Researcher: The target is a four helix bundle protein from Paracoccaceae.

Target sequence: MLDLKSQLSQLKRPKLLVRAASLGQKDYRRKVHLNRVLGGNVPAKASAILIQLCDLENHQNSLRKTRDAAYSAARHVEILIALIAESQRFANHSG

Starting binder: DELEEAAEKLIETAYNRMEELAPGNAIARLLANAVEAVFRELKRELKKSSDEAKREEIRRKMLELAEEAYEEWENLKRELS

Folding the sequences together gives this model.
């Protein structure tokens, strides 16, 4: 399986954003970060968390590609930090 | 060569602009560090490559890094204003 970082690169997310999110992994605080990104309704299941993060990331990326004024580079990076961390956590536990 | 030197100057300028935003913004700090990390990686790859087609590809990636950095700096600057 290609890791999520490789998949984001293949999907033409800017390499800079992916690298920034990777560098942010060491400061990732799961509960605080997920509450901030998901708005306080953090699902109990890991798969549900990943689905919501993917939806949020896709939305920000769409705003970025269309140069929409609602795009936030800061939010996009925060979502990517959580997405990469949760993807790695899910893969490491094998379920 | 002249293209490589120009790309390096553009990347350094983008890094410095991102650094100016970093004291008040943790994301700007991450982006500045990312610019530096990707730049180092590309310079290392260029040093190892003797194939001119590969070297040209790396130089193109350096220009892409500079462009991406300017775009994200503009986004952050707009968000902070």

Modeller: Every structure and binding outcome here is a computed prediction, not a measurement.

Researcher: The first variant is p.Ile27Thr + p.Val35Ile. In the binder's second helix, Ile27 rests against the target's Ala74, Val77 and Glu78, and Val35 against its Leu16. How does it fare?

Modeller: It scores above the start and becomes the running best. Thr27 keeps target Ala74 and Val77 but leaves Glu78, Ile35 stays on Leu16, and binder Leu76 eases off target Ala73. Isoleucine may cover Leu16 more fully, though either mutation could be responsible.

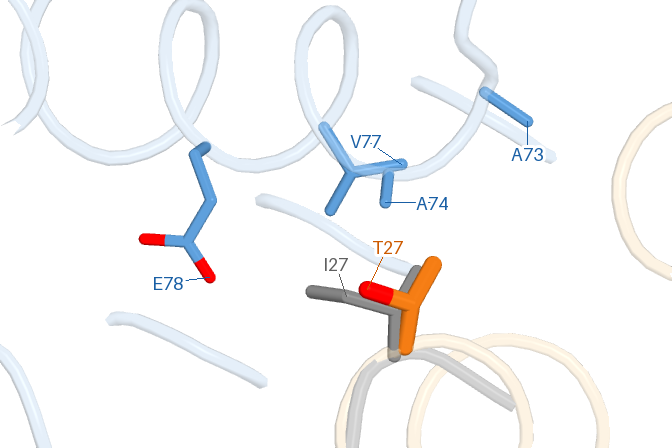
Position 27 in p.Ile27Thr beside target Ala74, Val77 and Glu78, with the old side chain gray, the new one orange and target residues blue. Each close-up shows one of several predicted models, with close polar atoms joined by dashes; the description keeps to bonds found in a majority of the models.

Researcher: What about p.Ala37Ile + p.Val38Ala? Binder Ala37 grazes target Arg19, while Val38 lies against it.

Modeller: This scores about level with the running best, which stays. Ile37 reaches target Leu23, Ala38 still meets Arg19, and binder Leu30 picks up target Ala20. Bulk added at one position may offset bulk removed at the other.

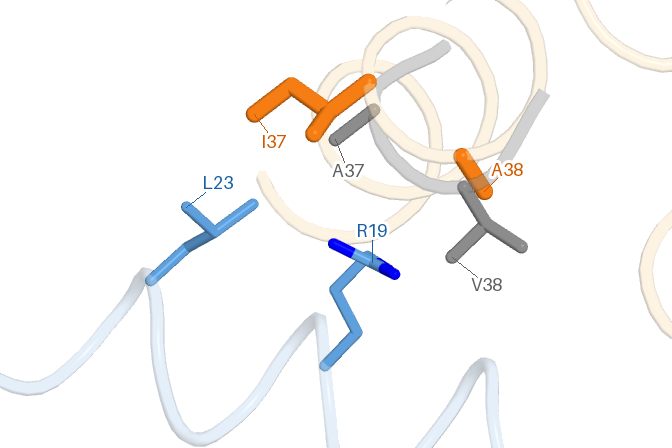
The mutations p.Ala37Ile + p.Val38Ala near target Arg19 and Leu23.

Researcher: Next is p.Leu31Met + p.Ile35Trp. Both binder residues touch target Leu16, and Leu31 also covers Ala20.

Modeller: It scores far below the running best, with no reliable binding arrangement predicted. Tryptophan's double ring may be too large beside Leu16, but methionine's part can't be separated out.

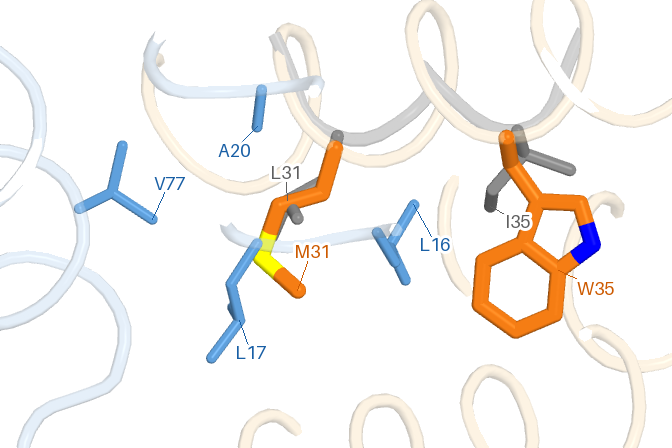
The mutations p.Leu31Met + p.Ile35Trp with target Leu16, Leu17, Ala20 and Val77.

Researcher: And p.Ala34Leu + p.Glu72Gln? Binder Ala34 sits against target Arg19 and Ala20, and Glu72, in the binder's third helix, against target Leu17.

Modeller: The pair lands far below the running best, and the binder's placement becomes uncertain. Alanine lies close to the target helix, so leucine plausibly lacks room, although this variant alone can't assign blame.

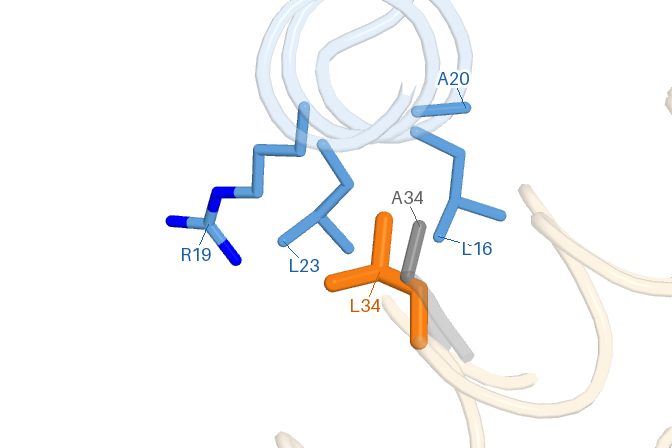
Position 34 in p.Ala34Leu among target Leu16, Arg19, Ala20 and Leu23.

Researcher: How about p.Leu30Ala + p.Ile35Glu? Binder Leu30 covers target Leu23 and Gly24, and Ile35 meets Leu16.

Modeller: That scores far below the running best and yields no dependable complex. Alanine gives up nonpolar surface, and glutamate brings a charge next to a leucine, where shedding water is probably costly.

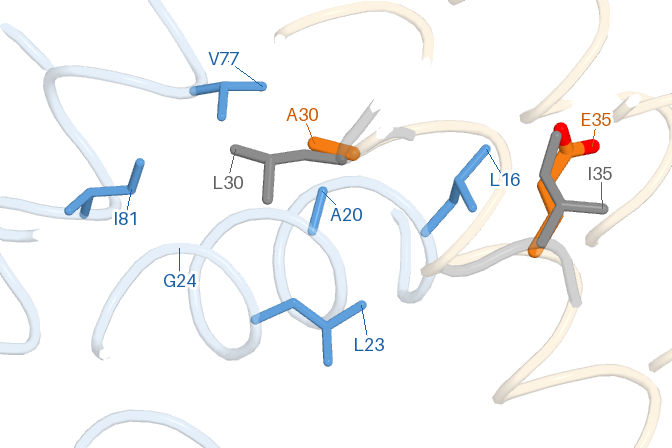
The p.Leu30Ala + p.Ile35Glu variant laid onto the earlier pose, near target Leu16, Leu23 and Gly24.

Researcher: Then comes p.Ala34Glu + p.Ile35Gly, at binder positions touching target Arg19 and Ala20, and Leu16, respectively.

Modeller: It falls far below the running best, without a convincing docked position. Glutamate could in principle pair with Arg19, but may not fit here. Glycine removes the side chain covering Leu16 and tends to loosen helices.

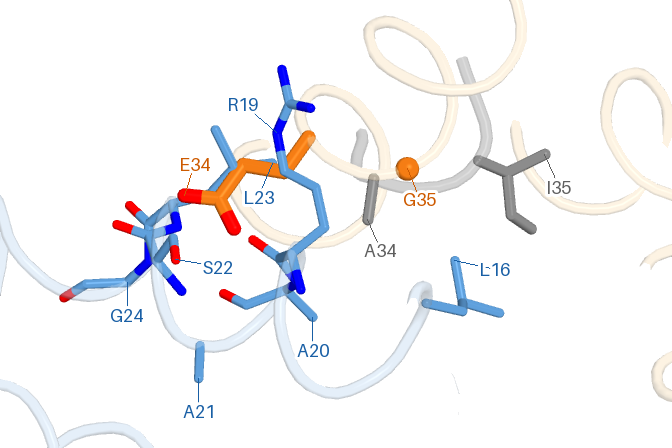
The p.Ala34Glu + p.Ile35Gly variant overlaid on the earlier pose, beside target Leu16, Arg19 and Ala20.

Researcher: What happens with p.Leu30Ile + p.Leu65Ile? Binder Leu30 lies on target Leu23 and Gly24, while Leu65, in the third helix, just brushes Leu16.

Modeller: The variant scores far below the running best. Ile30 trades Leu23 and Gly24 for target Ala20. Ile65 meets target Lys15 and Leu16, and binder Glu68 hydrogen bonds to the Lys15 backbone. Isoleucine branches closer to the backbone than leucine, so lost reach at position 30 may outweigh those additions.

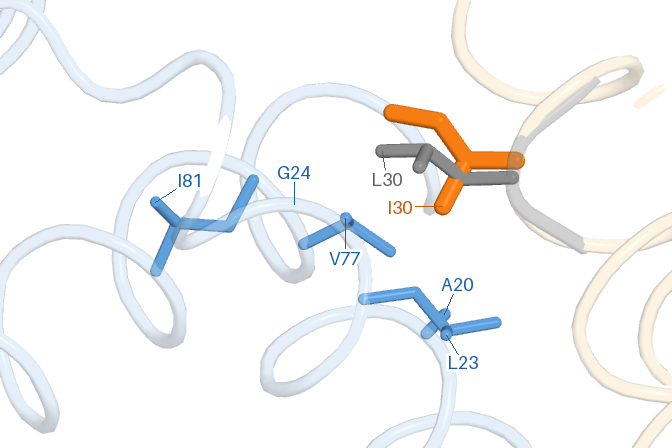
Position 30 in p.Leu30Ile with target Ala20, Leu23 and Gly24.

Researcher: And p.Leu31Tyr + p.Glu71Ala? Binder Leu31 contacts target Leu16 and Ala20, and Glu71 only skims target Arg67.

Modeller: It scores roughly even with the running best and isn't kept. Tyr31 holds both contacts and adds target Leu17 and Val77, while Ala71 has no lasting partner. Binder Leu30, Leu65 and Glu68 gain contacts, but Glu72 loses target Leu17. The nonpolar patch seems to accommodate a ring, with no net benefit in this pairing.

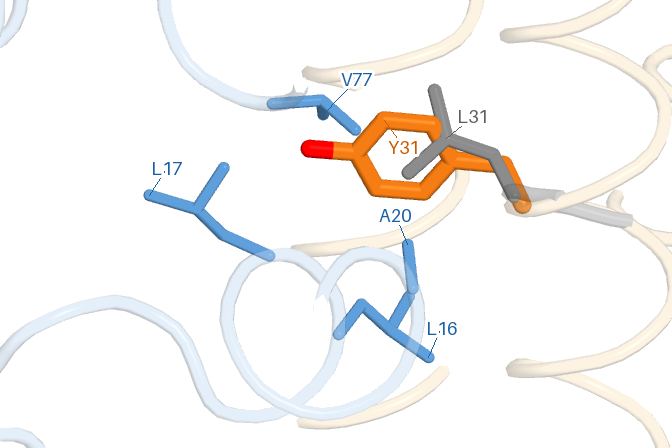
Position 31 in p.Leu31Tyr among target Leu16, Leu17, Ala20 and Val77.

Researcher: Next is p.Leu31Gln + p.Glu79Trp. Binder Leu31 rests on target Leu16 and Ala20. Glu79 nestles against target Ser72 and Ala73, hydrogen bonding to Ser72 and the backbone of Ala73 and Ala74.

Modeller: This comes out far below the running best, with no trustworthy placement. Glutamine puts a polar group on a greasy patch, and tryptophan can't accept hydrogen bonds as a carboxylate does. Either could explain it.

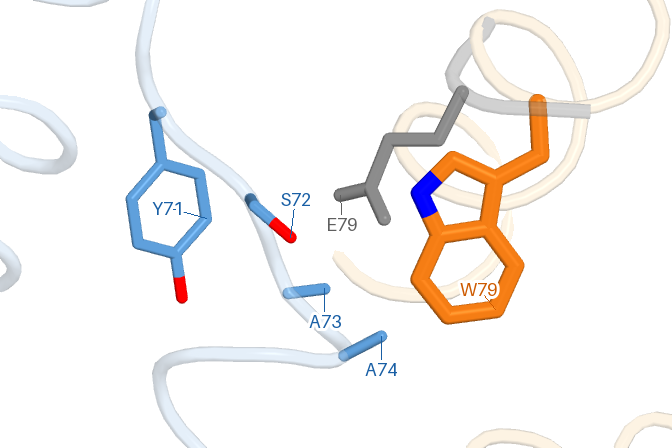
Position 79 in p.Glu79Trp, with the variant laid onto the earlier pose, by target Ser72, Ala73 and Ala74.

Researcher: What of p.Leu31Ser + p.Leu76Ala? Binder Leu31 covers target Leu16 and Ala20, whereas Leu76 makes only glancing contact with Ala73 and Ala74.

Modeller: It scores far below the running best, and no clear binding mode emerges. Both mutations remove nonpolar bulk. Serine probably leaves Leu16 and Ala20 poorly covered, though losing Leu76 may matter too.

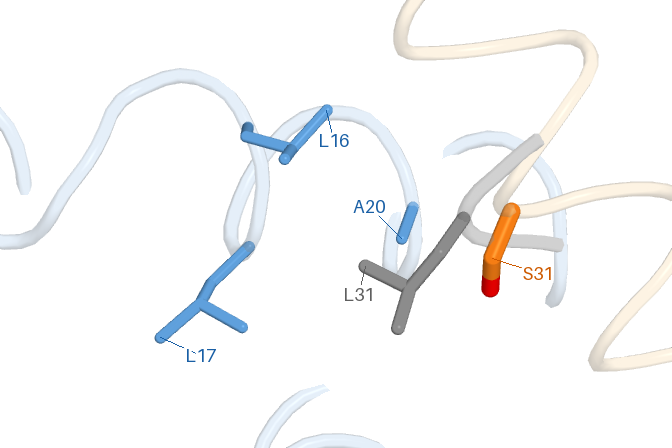
Position 31 in p.Leu31Ser, with the variant superposed on the earlier pose, near target Leu16, Leu17 and Ala20.

Researcher: How does p.Leu30Ile + p.Asn33Val do? Binder Leu30 meets target Leu23 and Gly24, and Asn33 grazes Leu23.

Modeller: It ends up far below the running best. Ile30 again moves to target Ala20, although Val33 now lies on Leu23. Binder Leu76 regains target Ala73, and Glu79 loses its backbone hydrogen bond to target Ala74. Both Ile30 variants fare badly with different partners, suggesting that leucine's shape matters.

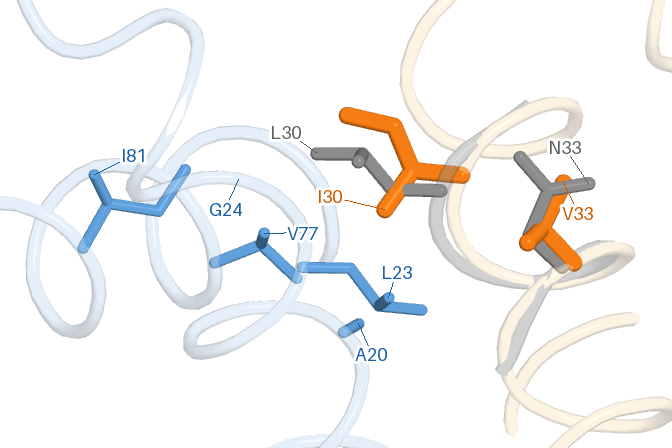
The mutations p.Leu30Ile + p.Asn33Val beside target Ala20, Leu23 and Gly24.

Researcher: And p.Leu30Arg + p.Glu72Arg? Binder Leu30 sits on target Leu23 and Gly24, and Glu72 on Leu17.

Modeller: This scores far below the running best, and the binder shifts position. Arg30 forms a salt bridge with target Glu78 and leans on Ile81, while Arg72 hardly reaches target Pro14. The charge pair apparently can't make up for the original packing.

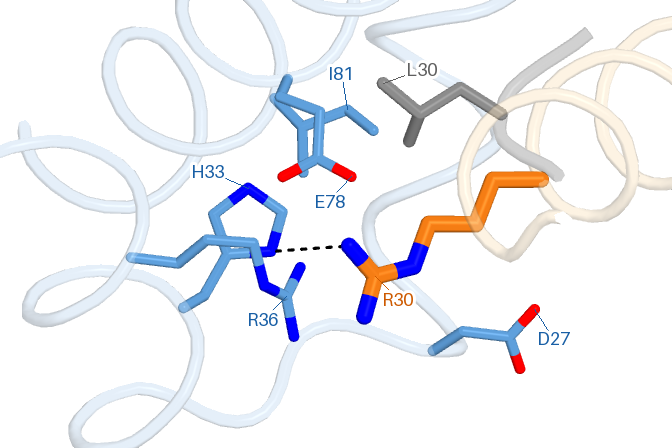
Position 30 in p.Leu30Arg, with the old binder laid onto the new pose, near target Glu78 and Ile81.

Researcher: What about p.Leu42Tyr + p.Glu72Gln? Binder Leu42, in the second helix, has no persistent target contact, and Glu72 touches target Leu17.

Modeller: It scores above the running best and takes its place. Tyr42 lies against target Lys15, while Gln72 keeps Leu17 and hydrogen bonds to target Tyr71. Binder Glu41 gains a salt bridge to Lys15, and binder Leu65 and Leu76 settle on target Leu16 and Ala73. The ring may extend the interface, and a neutral amide may suit Leu17 better than a charge, but neither is isolated. Gln72's presence here also makes Leu34 the likelier culprit earlier.

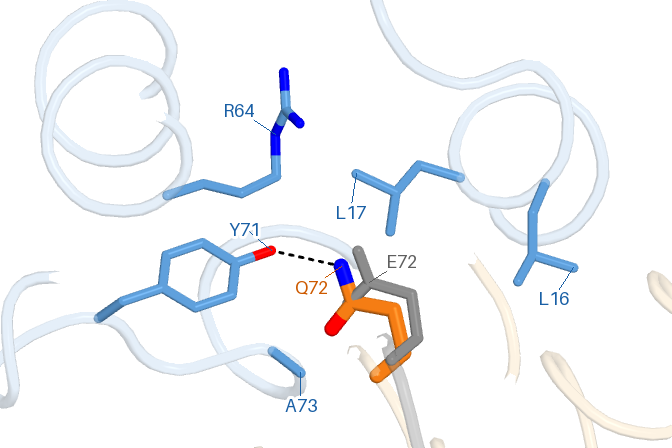
Position 72 in p.Glu72Gln with target Leu16, Leu17 and Tyr71.

Researcher: Then there's p.Ala34Gly + p.Asn75Ala. Binder Ala34 touches target Arg19 and Ala20, and Asn75 touches target Tyr71.

Modeller: It scores about the same as the running best, which stands. Gly34 only brushes target Leu16, Arg19 and Leu23, Ala75 still meets Tyr71, and binder Leu65 loses Leu16. Position 34 seems to tolerate shrinking, and the amide at 75 looks dispensable.

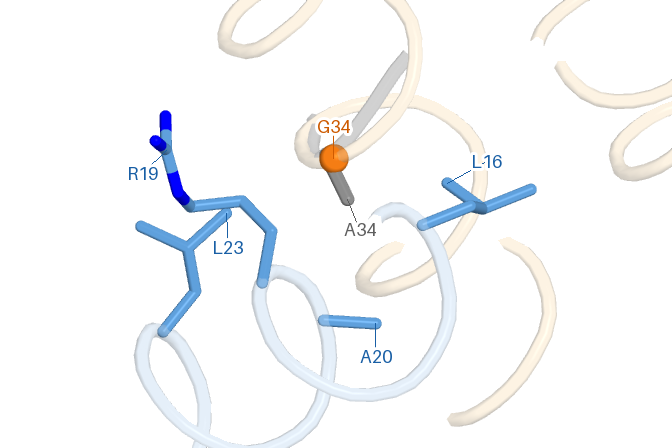
Position 34 in p.Ala34Gly near target Leu16, Arg19, Ala20 and Leu23.

Researcher: And p.Leu30Asp + p.Val38Arg? Binder Leu30 covers target Leu23 and Gly24, and Val38 now rests on both Lys15 and Arg19.

Modeller: The result is far below the running best, with no settled arrangement. Aspartate puts a charge on a nonpolar surface, and arginine faces positively charged target residues. Both are plausible penalties.

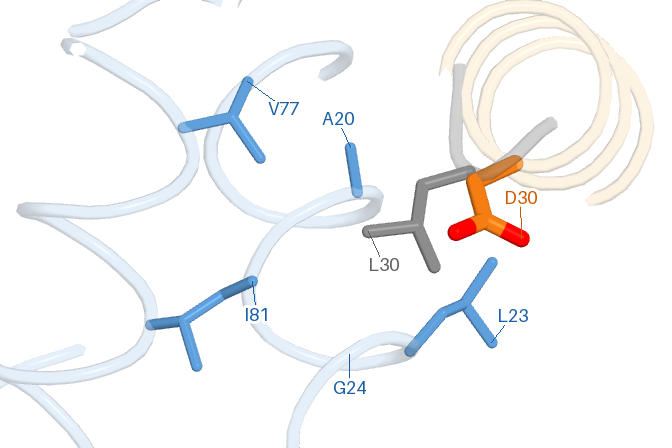
Position 30 in p.Leu30Asp, with the variant placed on the earlier pose, by target Ala20, Leu23 and Gly24.

Researcher: How about p.Ala34Ser + p.Tyr42Met? Binder Ala34 lies against target Arg19 and Ala20, and Tyr42 against Lys15.

Modeller: It scores on a par with the running best and isn't adopted. Ser34 fits against target Leu16, Arg19 and Ala20, hydrogen bonding to the backbone of Leu16 and Ala20. Met42 has no stable contact. Binder Glu67 gains a salt bridge with target Arg67, and binder Gln72 reaches Leu16. Serine appears small enough, and the gains may balance the lost ring contact.

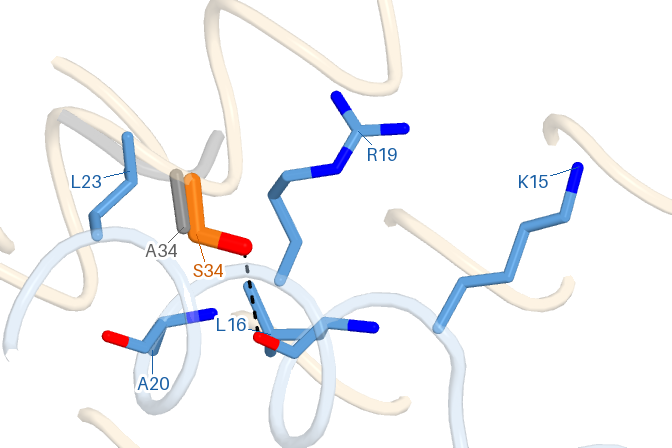
Position 34 in p.Ala34Ser beside target Leu16, Arg19 and Ala20.

Researcher: Which design is best overall?

Modeller: The one carrying p.Ile27Thr + p.Val35Ile + p.Leu42Tyr + p.Glu72Gln. It scores far above the start, and its interface is predicted with confidence.

Final binder: DELEEAAEKLIETAYNRMEELAPGNATARLLANAIEAVFREYKRELKKSSDEAKREEIRRKMLELAEEAYEQWENLKRELS

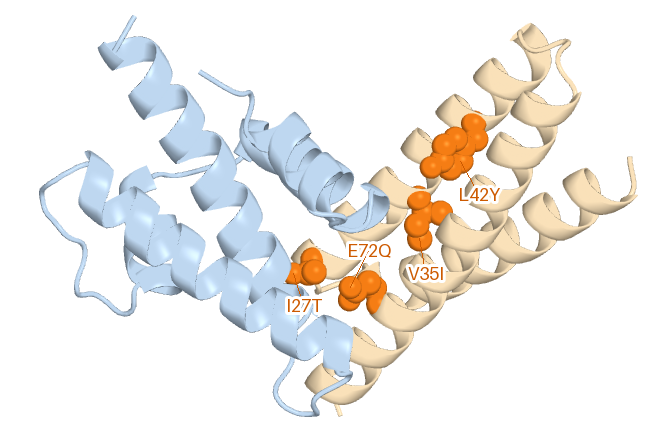
The whole final complex, with the target pale blue, the binder pale orange and side chains that differ from the start as orange spheres.

Researcher: So what does this target want from a binder?

Modeller: The predictions favor a nonpolar core from the binder's second helix: leucine at 30 over target Leu23 and Gly24, leucine or tyrosine at 31 over Leu16 and Ala20, and isoleucine or valine at 35 on Leu16. Position 34, facing target Arg19 and Ala20, should stay as small as alanine, serine or glycine.

Around that core, the favored design has binder Thr27 on target Ala74 and Val77, binder Glu41 paired with target Lys15 and Arg19, and binder Tyr42 on Lys15. From the binder's third helix, Gln72 hydrogen bonds to target Tyr71, and Glu79 to target Ser72 and the backbone just beyond it.

Mutations come in pairs, so individual roles are inferred. Still, the predictions argue against replacing Leu30, even with isoleucine, and against polar side chains smaller than tyrosine at 31, bulk at 34, glycine, charge or tryptophan at 35, and positive charge facing target Lys15 and Arg19.